The target was a bacterial helicase C-terminal domain-containing protein, or one domain of it: MPVELDDDVARSIRASEEALIGRLVERYRRVVAAREVKPIGIDRDLVRLVATAELEESKQATGGDNVFTMVRKIGTAKAVLAADYTAQLARNVGKVVFFAKHIDVMDAAEAHFASVGLRAVSIRGDQSPKARQEAIDGFTNDPEVSVIVCSLSAAGVGINLQAASNVVLAELSWTSAEQTQAIDRVHRIGQELPVTAWRILAAQTIDARIADLIDSKAGLAARALDGSDEQVVAEGTVQVQALIAMLTDALEQRAAA

The starting design was a 63-residue minibinder: MIIQLKLKLDFIDENGEKVTKIYVYSVNSYKEAFEIADKMAEEKILLKLDPYLYFSDDKERLR

Modelled complex:
Amino acid sequence: MPVELDDDVARSIRASEEALIGRLVERYRRVVAAREVKPIGIDRDLVRLVATAELEESKQATGGDNVFTMVRKIGTAKAVLAADYTAQLARNVGKVVFFAKHIDVMDAAEAHFASVGLRAVSIRGDQSPKARQEAIDGFTNDPEVSVIVCSLSAAGVGINLQAASNVVLAELSWTSAEQTQAIDRVHRIGQELPVTAWRILAAQTIDARIADLIDSKAGLAARALDGSDEQVVAEGTVQVQALIAMLTDALEQRAAA
Amino acid sequence: MIIQLKLKLDFIDENGEKVTKIYVYSVNSYKEAFEIADKMAEEKILLKLDPYLYFSDDKERLR
């Protein structure tokens, strides 16, 4: 049975994205209006400056419609859809790892699994090492435990999830390195099946832009032979580049009108 | 709700060369998405399969 996103939730995401875009465009226009020499076309250096300023202010904000709160809203909005896909996947393949970034996404997913009769365990950042190992052992050894719900941050602590060959990434990381670490917890010694990592995305939102940027940064790092320094820069660059893309597209659309 | 499946595949082609291709499908259910990805995995010598599930409330937003 298909799972449908609530129309009110989809409108809320669109409204939040439009508010962020509007703020970016207004900042750009104010700087252009203050200049003695107007740029011909879109000033790409100014776009980068505006995007960078927005990101820095967003890091200091405690609310409002910024890039961080919008990504969290998108994650929350798709949480039940991602969990429902995970439940259907688990019935086909036996065991699935579900990765999320935000606690309220993990909570929503666990509630959904309970509501459809799936046994799940979880790994959270606030657990003791003993509780974490008990969850992993339950996932590995109990054939009735179909899903393990993990925070992306927990993937960095060297856990072994090779009982599964399928992973659902309900939320995207800001770096390809964090995403690779999560997938590598499934792709360990003894895993002979191909590992499939399903990304759950909201179309035509910043979610899709982040996915494309992470993929390009992974490809870019693979081509740069001395890529360790570029990996550090790429993390900050994905955030700024998502805002650059949003502002650039908005300016192009308004110029064409 | 509308679901789009994007499959990014790294595989070995008939000439022994490593190839990356992207396939995009409009699907009516999660079951259909899984079956397409599963069938694709069986039909090729895969190095990597990256499936992306996009959802939208408007089919025009999936173009």

The site centred on a target strand, Val195 to Ala202, with which the binder's third strand paired through backbone hydrogen bonds. On one side, target Leu81, Tyr85, Leu89 and Trp198 formed a largely hydrophobic surface. On the other lay target Arg199, Leu201 and the acidic pair Asp212 and Asp215. All structures and binding outcomes here were computed, and none came from an assay. Each mutant was compared with the parent sequence, meaning the best design up to that point. Swapped residues always belonged to the binder, and their contact partners to the target.

Met1Trp + Leu49Tyr + Tyr54His + Phe55Ser altered the N-terminus and the pairing strand. Met1 had touched target Glu4 and Leu81, Leu49 had grazed Val195 to Ala197, and Tyr54 had rested on Leu201, Ala203 and Ala208. Phe55 had sat among Leu5, Lys78, Leu81, Leu201 and Ala202. The swaps yielded a binder predicted to grip less firmly than the parent sequence. It could not be placed reliably on the target. Loss of the Phe55 ring was a plausible cause, though it was not isolated.

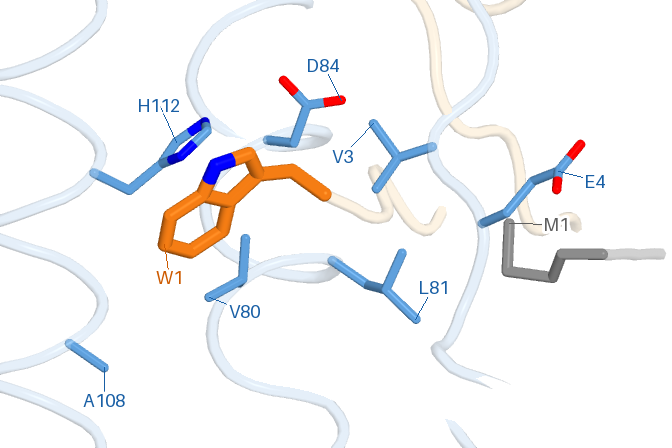
Met1Trp, overlaid on the parent pose near target Glu4 and Leu81, with the old side chain gray, the new one orange and target residues blue. Only one of the repeated predictions is pictured each time, with dashes for its possible hydrogen bonds; the text counts only contacts that most of the models share.

Asn28Ile + Phe55Glu changed a loop residue with no steady partner, together with the ring that lay against target Leu5 and Leu81. Predicted affinity turned out lower, and no dependable binding mode emerged. A carboxylate probably made a poor substitute for a ring in mostly nonpolar surroundings.

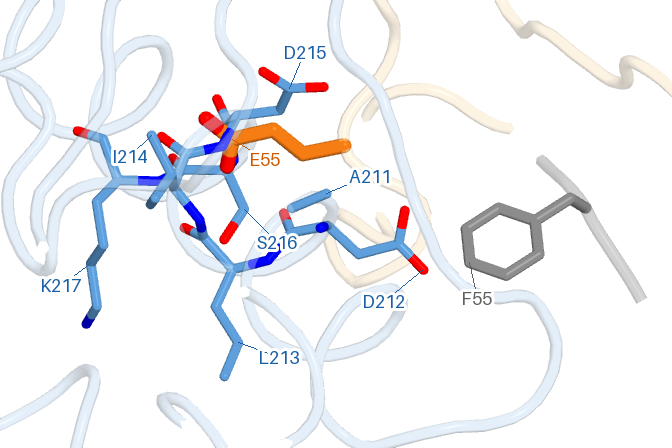
Phe55Glu, overlaid on the parent pose, with target Ala211 to Lys217 drawn.

Lys6Met + Leu53Ile replaced a lysine salt-bridged to target Asp212 and a leucine nestled against Tyr85, Trp198 and Ile200. These swaps weakened modelled binding and left the binder's position uncertain. Methionine could not keep the salt bridge, and β-branched isoleucine may have fitted less well, so either could have been responsible.

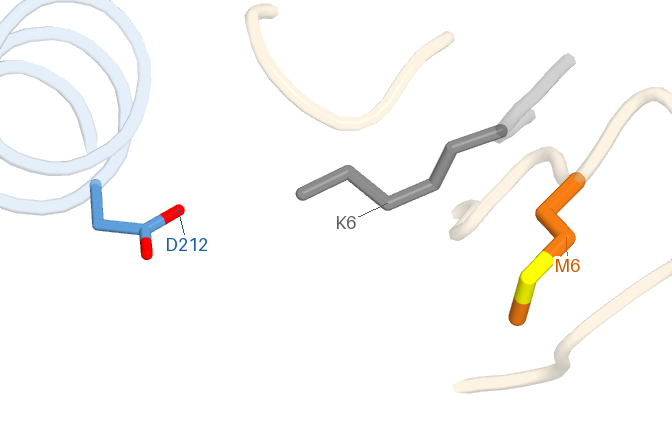
Lys6Met with target Asp212.

Asp50Arg + Arg61Asp reversed two charges. Asp50 had formed a salt bridge with target Arg199, while Arg61 had touched Gln204 and lain close to the like-charged Arg14. The resulting binder was predicted to grip more firmly and became the parent sequence. Arg50 still leaned on target Arg199 but bridged to Asp215, as binder Lys8 now did too. Asp61 kept the Gln204 contacts. Relief of the repulsion from target Arg14 and better pairing with the acidic patch may both have helped.

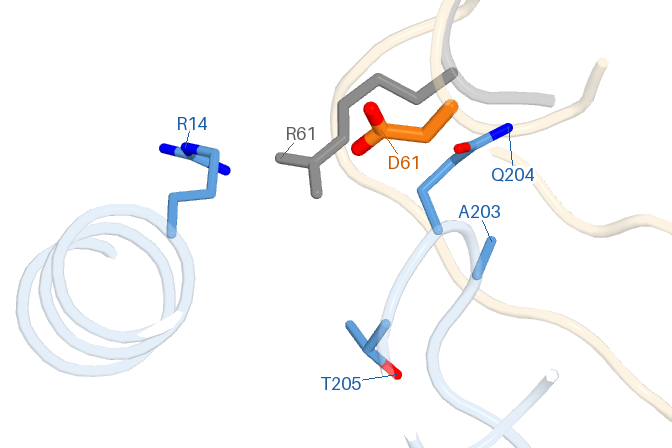
Arg61Asp with target Arg14 and Gln204.

Leu53Ser + Phe55His + Asp57Ser + Leu62Arg came next. Leu53 and Phe55 had together covered target Leu81, Tyr85, Trp198 and Ile200, Asp57 had paired with Arg14, and Leu62 had brushed Ala203 and Gln204. Computed affinity was far lower, with no trustworthy arrangement of the complex. Making two hydrophobic strand residues polar while removing a salt bridge probably cost too much of the interface.

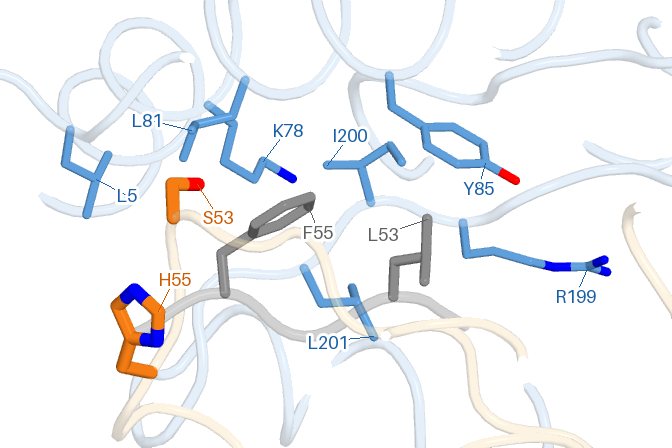
Phe55His and Leu53Ser with target Leu81, Tyr85 and Ile200.

Tyr30Phe + Pro51Ala changed a helix residue lying against target Asp84, Tyr85 and Gln88, and a strand proline contacting Thr196 to Trp198. The pair left predicted binding about as it was and was not carried forward. Phe30 met target Leu81 and Tyr85. Ala51, which has the amide hydrogen that proline lacks, added a backbone hydrogen bond with Ala197. The loss of some of the proline's packing may have offset that gain.

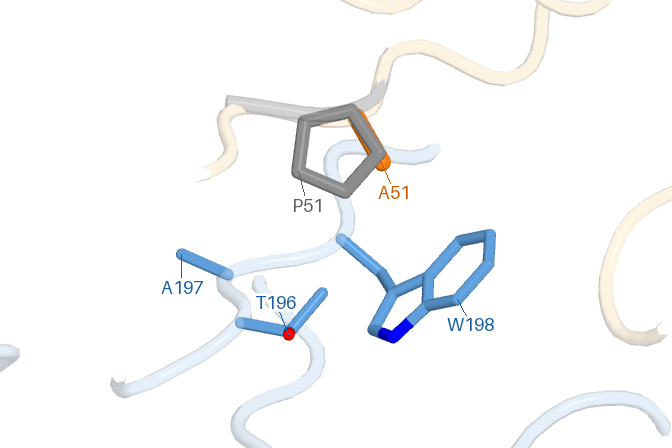
Pro51Ala with target Thr196, Ala197 and Trp198.

Lys8Arg + Leu53Phe exchanged the lysine bridging to target Asp215 and the leucine beside Tyr85, Trp198 and Ile200. This gave a binder expected to hold far less firmly, and its contacts could not be assigned. Since arginine preserved the charge, crowding by the larger ring at position 53 seemed the likelier explanation.

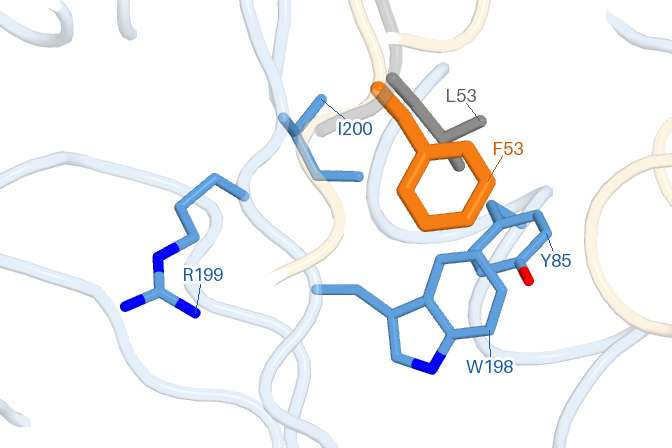
Leu53Phe with target Tyr85, Trp198 and Ile200.

Tyr30Phe + Lys31Gln removed the hydroxyl from the ring beside target Asp84, Tyr85 and Gln88, and replaced a lysine that had no lasting contact. Predicted affinity turned out higher, and both swaps were kept. Phe30 retained the tyrosine's partners, while Gln31 hydrogen-bonded to target Asn92. That bond was a plausible source of the gain, as Tyr30Phe had earlier appeared in a neutral mutant, but neither swap was tested alone.

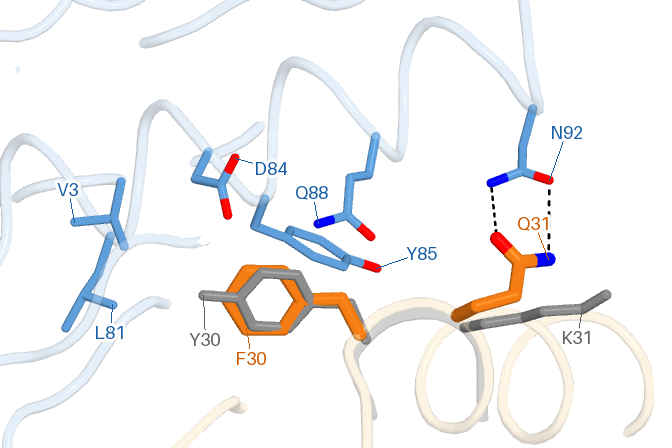
Tyr30Phe and Lys31Gln with target Tyr85, Gln88 and Asn92.

Phe30Leu + Pro51Val + Glu60Asp + Leu62Tyr spanned helix, strand and tail. Phe30 had lain against target Asp84, Tyr85 and Gln88, Pro51 against Thr196 to Trp198, and Leu62 against Ala203, while Glu60 had just reached Gln204. The combination greatly weakened modelled binding, and no reliable complex was obtained. Losing the aromatic face at position 30 or adding a branched side chain at 51 might have disturbed the fit.

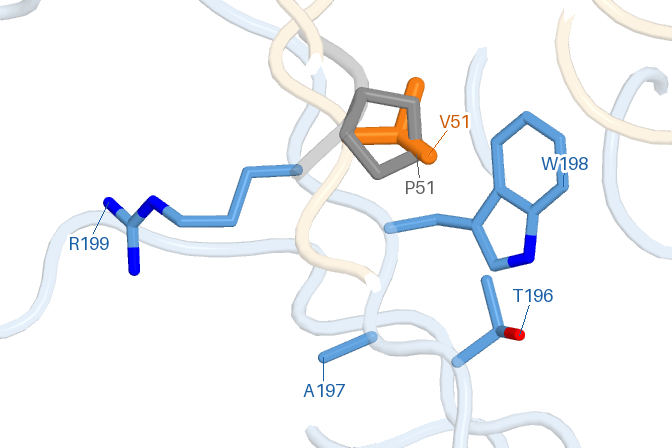
Pro51Val with target Thr196 to Arg199.

In Ala33Ser + Phe34Met + Leu49Met + Pro51Ala, the outgoing Ala33 and Leu49 had only skimmed target Trp198 and Thr196, respectively. Phe34 had contacted Leu89, Asn92 and Val93, and Pro51 had contacted Thr196 to Trp198. The mutant was predicted to grip more firmly and became the parent sequence. Met49 made backbone hydrogen bonds with target Val195 and Ala197, and Ala51 with Ala197 and Arg199. Met34 settled against Gln88, Leu89 and Trp198, while Ser33 stayed marginal. Longer strand pairing and repacking of the helix probably outweighed the loss of the bond between binder Gln31 and target Asn92.

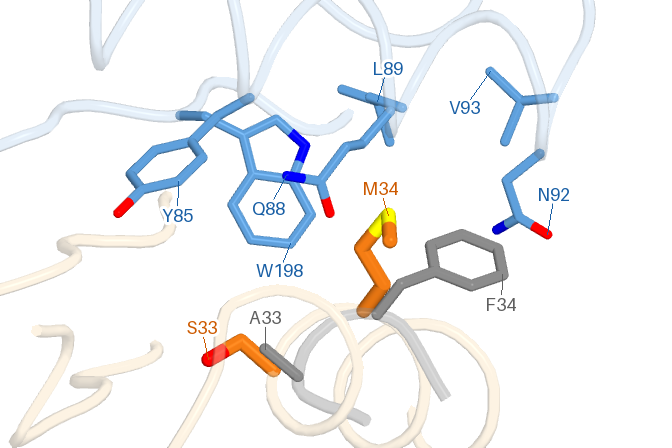
Phe34Met and Ala33Ser with target Gln88, Leu89 and Trp198.

Asp10Asn + Asn28Asp + Arg50Asn changed two residues without steady partners and an arginine that by then only grazed target Ala197 and Asp215. Computed affinity was higher, and all three swaps were carried forward. Asn50 hydrogen-bonded to target Arg199, and binder Lys8 gained packing against Asp215. Positions 10 and 28 still made no steady contact. A neutral hydrogen-bonding side chain may have suited target Arg199 better than another positive charge.

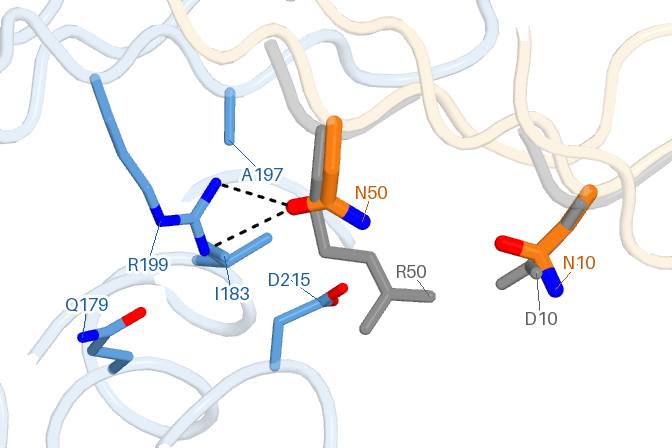
Arg50Asn and Asp10Asn with target Ala197, Arg199 and Asp215.

Lys6Arg + Lys8Glu + Ser33Met + Leu53Glu replaced both lysines facing the target's acidic pair, the serine at the edge of Trp198 and the leucine against Tyr85. These swaps sharply weakened predicted binding, leaving no credible pose. Glu8 would probably have repelled target Asp215, and Glu53 would have brought a charge onto the hydrophobic surface.

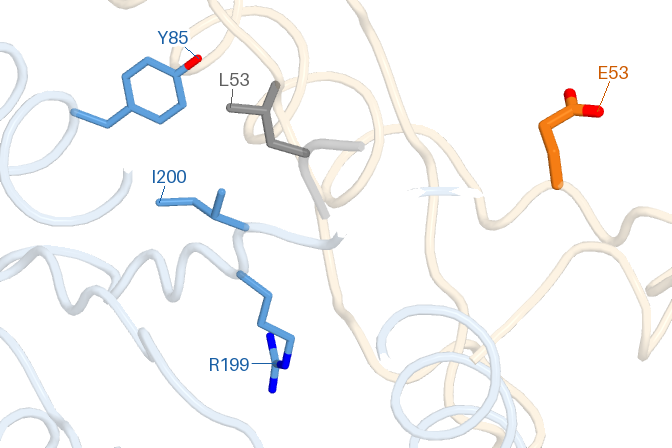
Leu53Glu with target Tyr85, Arg199 and Ile200.

Ser33Asp + Leu46Ile + Asn50Arg + Leu62Ile followed. Ser33 had lightly touched target Trp198, Leu46 had rested on Pro194, Asn50 had bonded to Arg199, and Leu62 had lacked a steady partner. The resulting binder was expected to grip far less firmly and could not be positioned with confidence. The lost hydrogen bond or a carboxylate near target Trp198 may have contributed. Earlier parent sequences had tolerated Arg50, so it seemed unlikely to explain the whole drop.

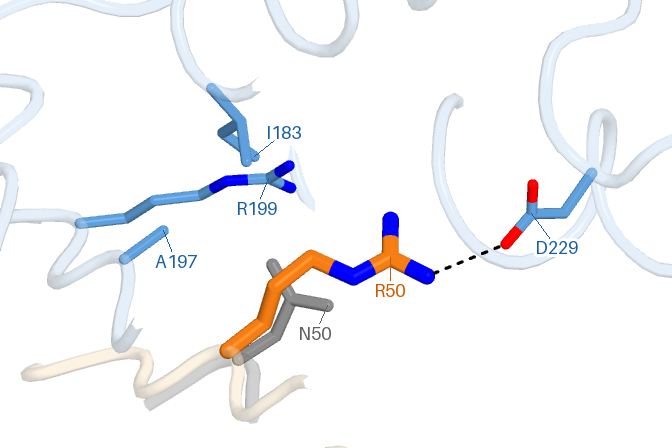
Asn50Arg with target Ile183, Ala197 and Arg199.

Leu47Ile + Tyr52Arg + Leu53Ile + Asp57Asn ran along the pairing strand and into the next loop. Leu47 had brushed target His187, Pro194 and Val195. Tyr52 had lain across Arg199 and Leu201 while hydrogen-bonding to Asp215, Leu53 had touched Tyr85, and Asp57 had bridged to Arg14. Predicted affinity turned out lower. Arg52 formed salt bridges with target Asp212 and Asp215 but came close to Arg199, and binder Lys8 lost its hold on Asp215. Ile53 contacted Tyr85, Trp198 and Ile200, Asn57 bonded to Leu5 and Asp7 in place of Arg14, and Ile47 remained peripheral. The new contacts apparently did not repay the repulsion and the lost salt bridges.

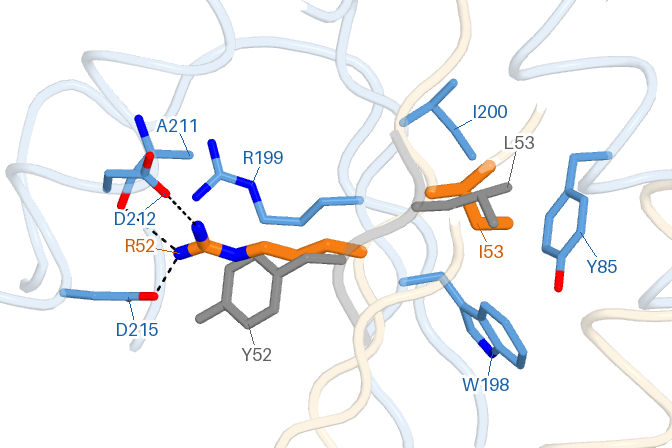
Tyr52Arg and Leu53Ile with target Tyr85, Arg199, Asp212 and Asp215.

Met40Gln + Lys48Gly + Met49Leu altered a helix residue with no steady contact, a lysine skimming target Pro194 and Val195, and the methionine whose backbone paired with Val195 and Ala197. The swaps greatly weakened modelled binding, and the binder's placement was unresolved. Flexible glycine may have loosened the strand, and leucine at position 49 had not made those backbone bonds in earlier designs.

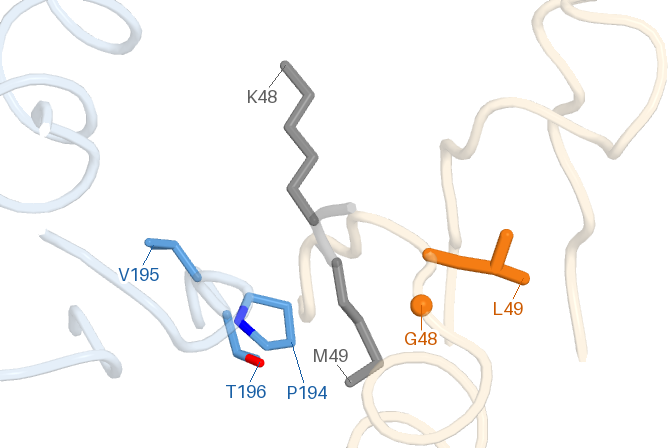
Met49Leu and Lys48Gly with target Pro194, Val195 and Thr196.

The best design overall was the one produced by Asp10Asn + Asn28Asp + Arg50Asn, which also carried Tyr30Phe, Lys31Gln, Ala33Ser, Phe34Met, Leu49Met, Pro51Ala and Arg61Asp. Its interface was modelled with confidence, and it was predicted to bind far better than the starting design.

Its sequence was: MIIQLKLKLNFIDENGEKVTKIYVYSVDSFQESMEIADKMAEEKILLKMNAYLYFSDDKEDLR

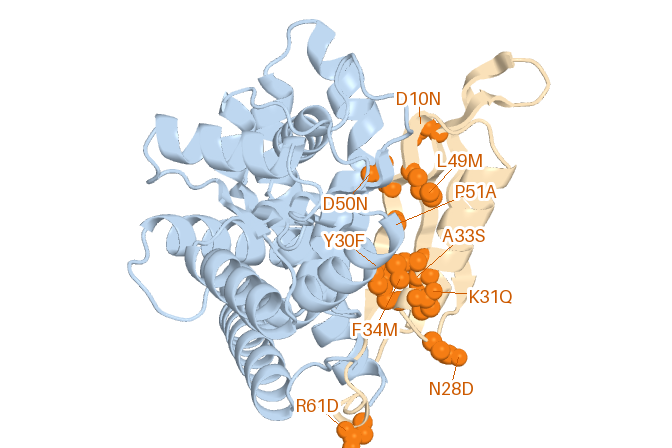
The final complex, with the target pale blue, the binder pale orange and side chains that differ from the start as orange spheres.

Taken together, the predictions favored a binder strand paired with the target backbone from Val195 to Ala203 through binder positions 49, 51, 53 and 55, with methionine at 49 and alanine at 51 accompanying the longest pairing. Over the target's hydrophobic surface they favored binder Leu53 and Phe55, supported from the helix by an aromatic ring at 30 and nonpolar side chains at 34 and 37. On the charged side they favored binder lysines at 6 and 8 and tyrosines at 52 and 54 facing the target's acidic pair, and neutral Asn50 beside target Arg199. Near target Arg14, the preferred binder had an acid at 57 and no positive charge at 61.

Predicted binding fell in every mutant that replaced binder Leu53, made position 55 polar, or introduced an acid at 8, a glycine at 48 or an arginine at 52. Because the swaps always came in groups, each of these preferences remained an inference from combinations.